# Nanobody design against a Rhodobacterales ABM domain-containing protein

Target, an ABM domain-containing protein from Rhodobacterales (possibly a single domain of it): MSVLERVRFKTIPGTNEAAFLKAAEATSIWAKQQPGFMYRTLVKDGDHWEDLVYWNNEANAKAAGEAFVRAPENAELGAMIAPDTVVMSHLPQMHEAYAKGY

Starting nanobody binder, numbered sequentially along the chain: EVQLQESGGGLVQAGGSLRLSCAASGRTSSIYLIGWFRQAPGKEREFVAEIFWSSGSTYYADSVKGRFTISRDNAKNTVYLQMNSLKPEDTAVYYCAADLNYYVLAGYWGQGTQVTVSS

Computed backbone of the complex, before any changes:
Amino acid sequence: MSVLERVRFKTIPGTNEAAFLKAAEATSIWAKQQPGFMYRTLVKDGDHWEDLVYWNNEANAKAAGEAFVRAPENAELGAMIAPDTVVMSHLPQMHEAYAKGY
Amino acid sequence: EVQLQESGGGLVQAGGSLRLSCAASGRTSSIYLIGWFRQAPGKEREFVAEIFWSSGSTYYADSVKGRFTISRDNAKNTVYLQMNSLKPEDTAVYYCAADLNYYVLAGYWGQGTQVTVSS
């Protein structure tokens, strides 16, 4: 069953947004190579960010999380995140719909 | 909050062994990984070993592979570092650190335990 990996957080105060988005791009290049990767969007909600990643199953989502820690290309993003603000969930995808032509 | 307490450090002769313990308390159900780091006088803190809490997967710095073993006892919320074939260059303060998710780099740290290896 496909899952949504939902990560909500703040960046460290004073973090440059363009630099943060560039670091996030590096993690997307990495994530596309991981087994089971489907889709990622990074959205902003006031002073919080939500990183929303779809995986084809929970096992692959969790394996990608462990691989994330070890991949040096992900370190820059991690250093910009305020540690005590992170909330992470893996939520079953119960329904999906796409615009015609997707 | 997670609190970490190291123990088991001491003075040992080269070629000897020590076992370090890292006891976790507080919100331990949220632990994602625990790792060991060390810092020798005048040097930067360096990675030694880590263990992922759920999977049990382990990783080691090249300088300690084959000599050190990280393990866990989930019932005691404790991580161990078995250090064998110790060398004088292993002399350092050893810290355990816990991360609660893969986004957070080195979120919680212990106070450290001294390991001294004499020749």

All structures and changes in binding described here are computed predictions, unconfirmed by measurement.

Trial 1. Carrying Ser55 to Ala in the binder's CDR2, the complex is predicted to be far less stable than with the starting design, the first baseline. The serine hydrogen bonds to Glu66 on a target helix. Alanine lacks the hydroxyl, and the mutant has no reliable docked structure, which suggests that this small polar contact matters.

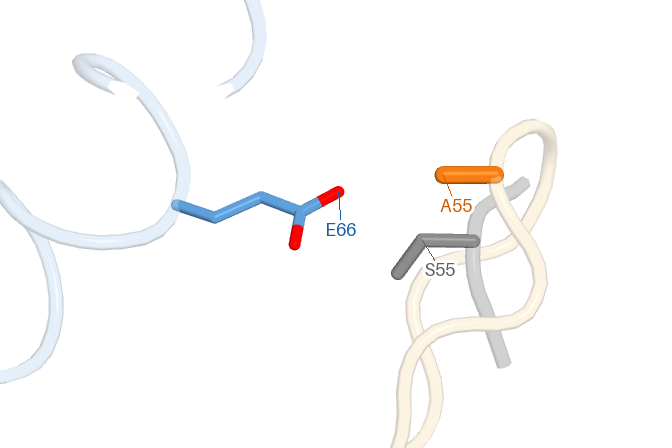
Ser55 to Ala beside target Glu66, with the old side chain gray, the new one orange and target residues blue. Here and below, any dashes link polar atoms that lie close in one sampled model; a bond that most other predictions lack is treated as absent in the text.

Trial 2. With Tyr103 to Leu introduced in CDR3, predicted affinity falls sharply. The tyrosine lies against target Val7, Phe9, Asp51, Ile81 and Met88 and hydrogen bonds to Asp51. The mutant cannot be placed with confidence. Leucine is hydrophobic but shorter and branched, so it probably fills this pocket less well than a flat ring.

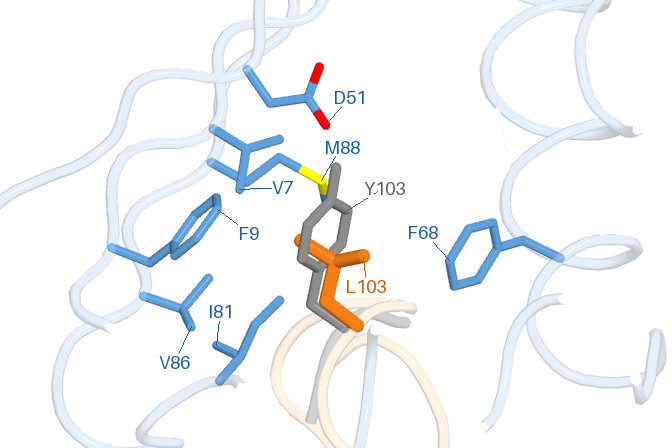
Tyr103 to Leu among target Val7, Phe9, Asp51, Ile81 and Met88.

Trial 3. For Tyr102 to Asn together with Tyr103 to His, the prediction in short is much worse. Binder Tyr102 hydrogen bonds to target Glu5 and rests against it and against Gly65, Phe68 and Met88. Both replacements are smaller and more polar, and the binding mode becomes uncertain. Lost nonpolar packing is a plausible cause, but neither mutation can be singled out.

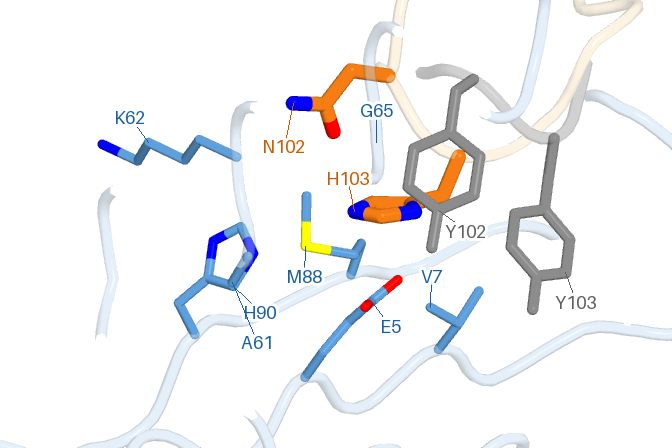
Tyr102 to Asn and Tyr103 to His near target Glu5, Val7, Gly65 and Met88.

Trial 4. With Tyr32 to Asp in CDR1, the modelled complex appears far less stable than the baseline. The tyrosine hydrogen bonds to the target backbone at Gly65 and Glu66, whereas the mutant yields no dependable arrangement. Aspartate is probably too short to reach that backbone, and it brings a negative charge toward Glu66.

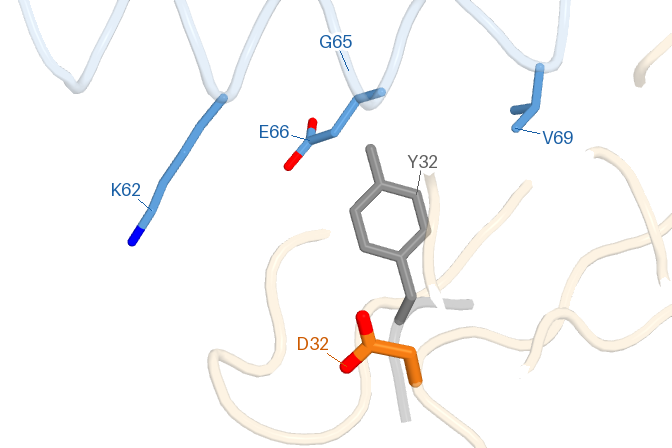
Tyr32 to Asp near target Lys62, Gly65, Glu66 and Val69.

Trial 5. With Tyr59 to Asn in CDR2 and Tyr102 to His in CDR3, predicted affinity rises, and the pair enters the baseline. Asn59 only grazes target Arg70, which the tyrosine leaned on, and binder framework residue Phe47 now meets that arginine. His102 keeps the hydrogen bond to target Glu5 and the packing with Gly65, Phe68 and Met88. Binder Asn101 gains contact with Met88, while binder Tyr108 loses its hydrogen bond to target Asp84. This trial alone cannot divide the credit.

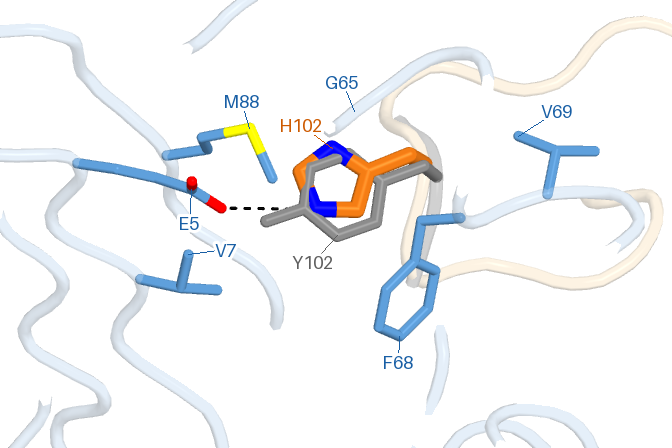
Tyr102 to His among target Glu5, Gly65, Phe68 and Met88.

Trial 6. The computed verdict on Phe52 to Leu in CDR2 is much worse. The phenylalanine covers Glu66 and Val69 on the target helix, and no trustworthy complex emerges with leucine. A broad ring seems to suit this surface better than a smaller aliphatic side chain.

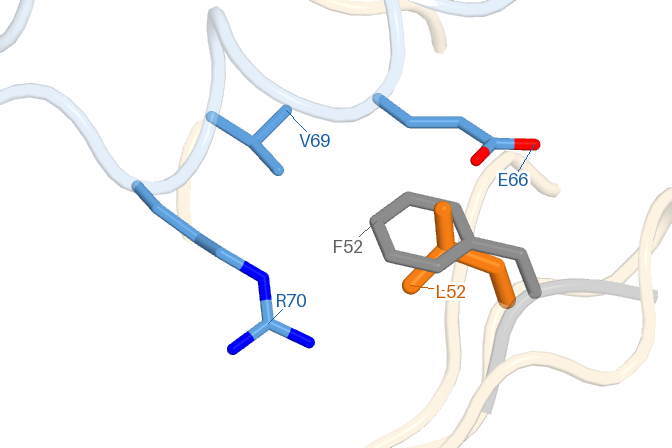
Phe52 to Leu beside target Glu66, Val69 and Arg70.

Trial 7. Carrying Gly107 to Ala in CDR3, the complex is predicted to be about as stable as the baseline. The glycine has no persistent contact with the target, and the added methyl only brushes target Pro83, apparently too lightly to matter. Gly107 stays.

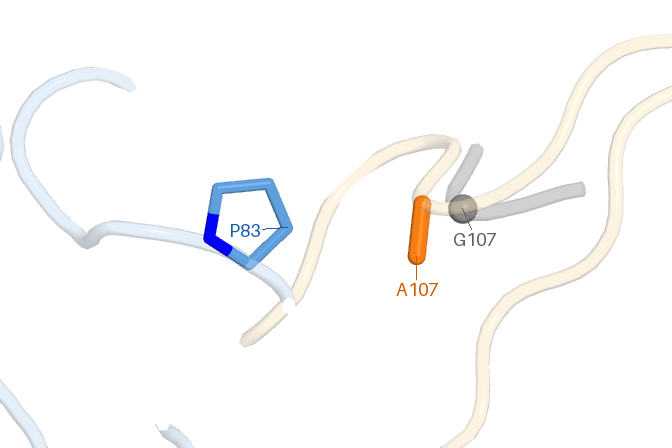
Gly107 to Ala next to target Pro83.

Trial 8. When the binder's Tyr103 changes to Ile, expected affinity falls. The tyrosine's contacts in the target pocket around Val7, Phe9, Asp51 and Ile81 give way to an uncertain placement. As with leucine, hydrophobicity alone seems insufficient without the reach and shape of the ring.

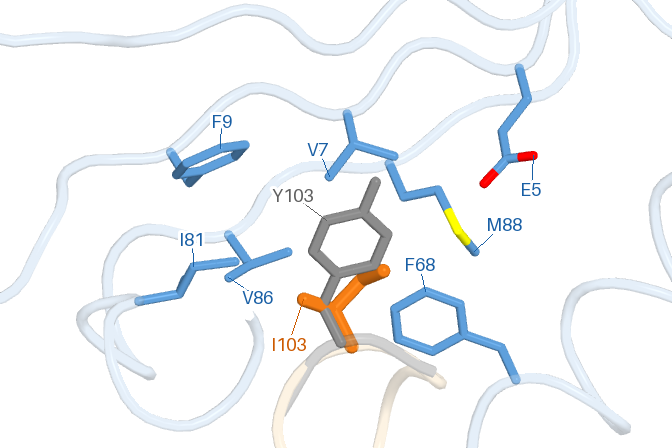
Tyr103 to Ile among target Val7, Phe9, Phe68, Ile81 and Met88.

Trial 9. Summed up, Tyr32 to Arg in the binder is predicted to be much worse. In this baseline the tyrosine hydrogen bonds to the backbone of target Glu66. Arginine is long and could in principle pair with that glutamate, yet the mutant has no well-defined position on the target. Since both charges fare badly, the site probably favors a neutral ring that holds its hydroxyl in place.

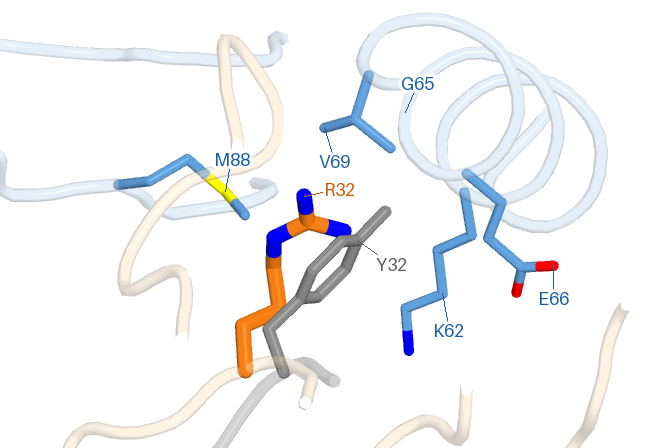
Tyr32 to Arg near target Lys62, Gly65, Glu66 and Met88.

Trial 10. Carrying Ser57 to Glu in CDR2 and Tyr103 to Phe in CDR3, the modelled complex appears far less stable than the baseline, and its geometry is unreliable. Ser57 hydrogen bonds to target Glu66, which a glutamate would be expected to repel. Phenylalanine keeps the ring at 103 but cannot hydrogen bond to target Asp51. The pair does not reveal which change is responsible.

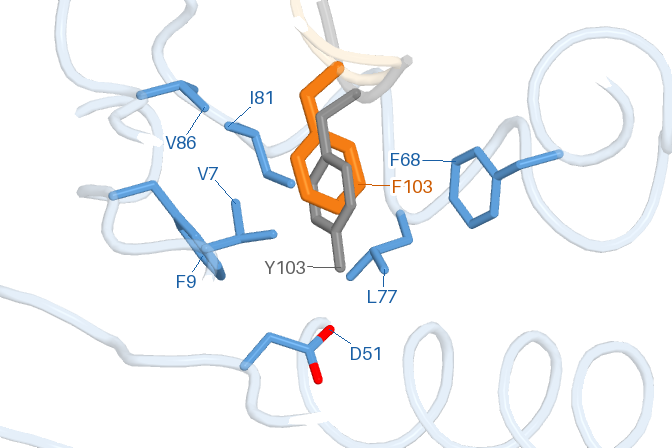
Tyr103 to Phe among target Val7, Phe9, Asp51, Leu77 and Ile81.

Trial 11. With Asn101 to Glu introduced in CDR3, predicted affinity drops. Both side chains sit against target Val86 and Met88, but binder Tyr103 loses touch with Met88. The penalty may come from placing a charge against nonpolar residues, where little can compensate for the water it sheds.

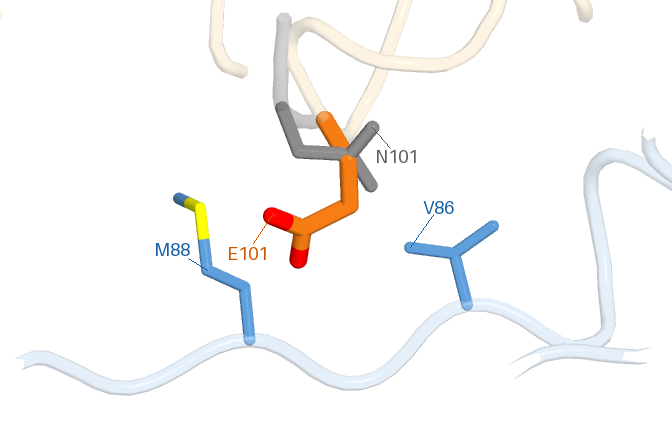
Asn101 to Glu beside target Val86 and Met88.

Trial 12. In a word, Asp99 to Ser in CDR3 is predicted to be better, and it joins the baseline. Neither residue makes lasting contact with the target, and binder Tyr103 again leaves target Met88, so the contacts do not explain the gain. An effect on loop shape or overall charge is possible.

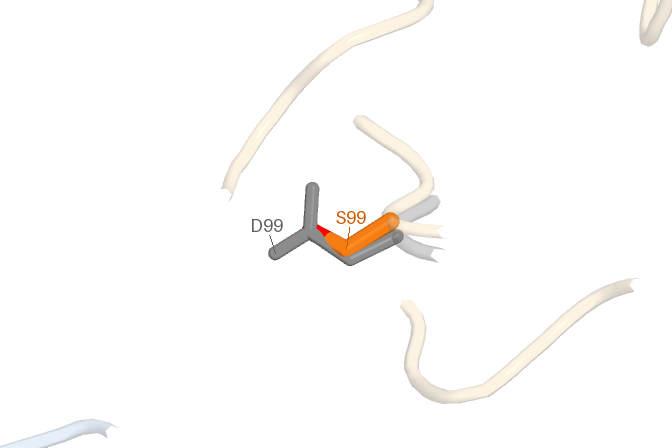
Asp99 to Ser, with no target residue close enough to be drawn.

Trial 13. With Asn59 back to Tyr in the binder, the computed complex appears less stable than the baseline, so Asn59 stays. Both residues pack against target Arg70 here. Binder His102 gains packing with target Glu5, and binder Tyr103 trades target Leu77 for Phe9, none of which clearly explains the loss. The reversal does suggest that Asn59 contributes to the gain in trial 5.

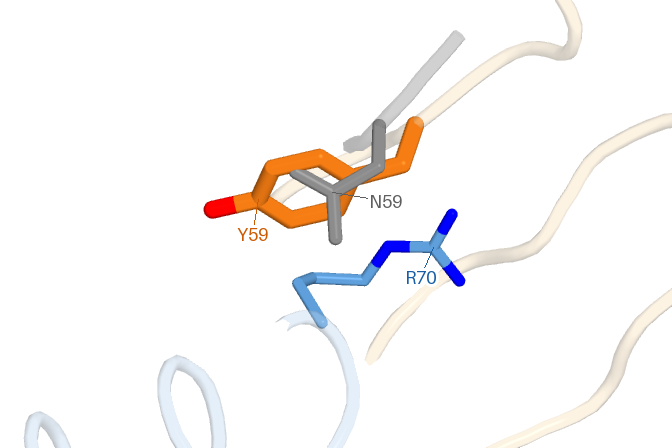
Asn59 to Tyr beside target Arg70.

Trial 14. With Tyr103 to Phe introduced alone in the binder, predicted affinity holds about steady, and the tyrosine is retained. Phenylalanine gives up target Asp51, hydrogen bond included, but keeps Val7, Leu77 and Ile81 and adds Phe9 and Phe68. The ring therefore seems more important than the hydroxyl. This also points to Ser57 to Glu as the likelier problem in trial 10, although the baseline has since changed.

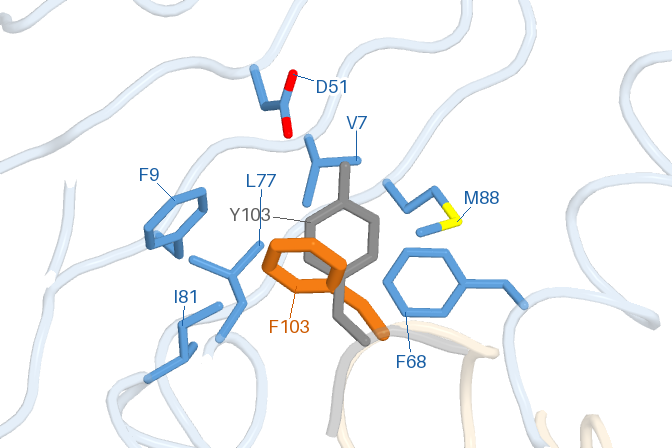
Tyr103 to Phe among target Val7, Phe9, Asp51, Phe68, Leu77 and Ile81.

Trial 15. Taken together, Ser57 to His and Asn101 to Arg in the binder are predicted to be much worse. The serine hydrogen bonds to target Glu66, the asparagine lies on target Val86 and Met88, and the double mutant has no credible docked model. Histidine may crowd the first site, or arginine may bring unwelcome charge to the second. Their effects cannot be separated.

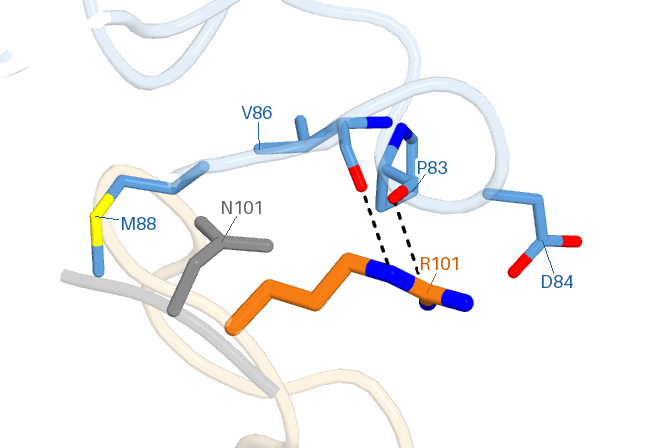
Asn101 to Arg near target Pro83, Asp84, Val86 and Met88.

Trial 16. Carrying His102 to Gln in the binder, the modelled complex appears about as stable as the baseline, which keeps histidine. Glutamine preserves the packing with target Gly65, Phe68 and Met88 but not the hydrogen bond to Glu5. Binder Tyr103 takes over that bond while leaving target Asp51 and Leu77, an exchange that may explain the even result.

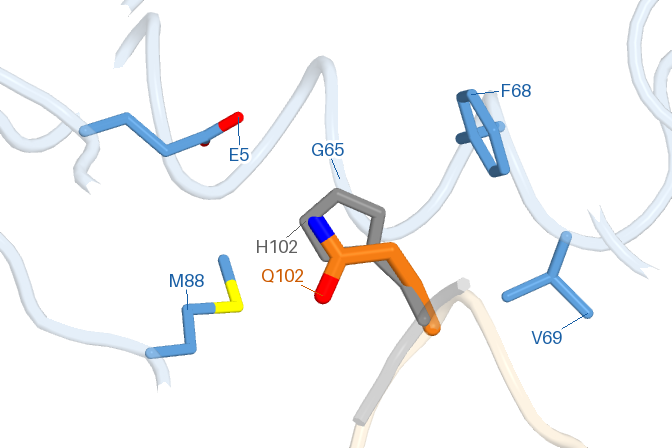
His102 to Gln among target Glu5, Gly65, Phe68 and Met88.

Trial 17. With Leu105 to Pro introduced in CDR3, predicted affinity rises, and the mutation is kept. Proline rests on target Val69, as leucine does in the baseline. Binder His102 gains packing with target Glu5, and binder Tyr103 with target Phe9. Similar gains accompany a loss in trial 13, so they are an incomplete explanation. Proline may also stiffen the loop in its bound shape.

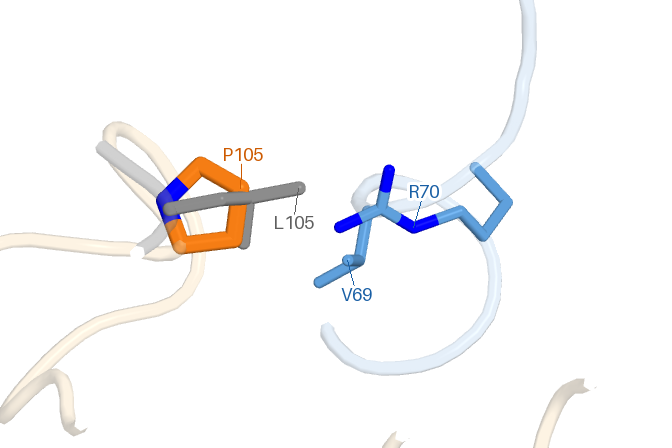
Leu105 to Pro beside target Val69 and Arg70.

The best design overall carries Tyr59 to Asn, Asp99 to Ser, Tyr102 to His and Leu105 to Pro. It is predicted to bind far better than the starting nanobody, with a confidently modelled interface.

Final binder: EVQLQESGGGLVQAGGSLRLSCAASGRTSSIYLIGWFRQAPGKEREFVAEIFWSSGSTNYADSVKGRFTISRDNAKNTVYLQMNSLKPEDTAVYYCAASLNHYVPAGYWGQGTQVTVSS

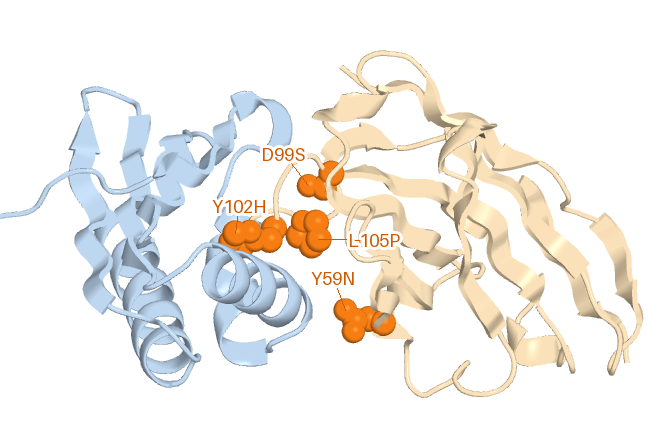
The whole final complex, with the target pale blue, the binder pale orange and the side chains that differ from the start as orange spheres.

Against this target, the predictions favor a large aromatic ring, Tyr or Phe, at binder position 103, filling the pocket of target Val7, Phe9, Phe68, Leu77 and Ile81. Position 102 suits His or Gln, lying on target Gly65, Phe68 and Met88 near Glu5. Neutral Asn101 suits target Val86 and Met88, and Ser99 and Pro105 are preferred in the same loop.

Along the target helix, the predictions favor keeping binder Tyr32 for the backbone of Glu66, small hydroxyl side chains at 55 and 57 for hydrogen bonds to that glutamate, and Phe52 over Glu66 and Val69. Target Arg70 forms a salt bridge with binder Glu50, untested here, and is flanked by binder Phe47 and Asn59, the latter preferred to tyrosine.

The predictions disfavor aliphatic replacements for the binder's rings at 52 and 103, losing the hydroxyl at 55, and charges at 32 or 101. Larger residues at 57 also look risky, though they appear only alongside other mutations.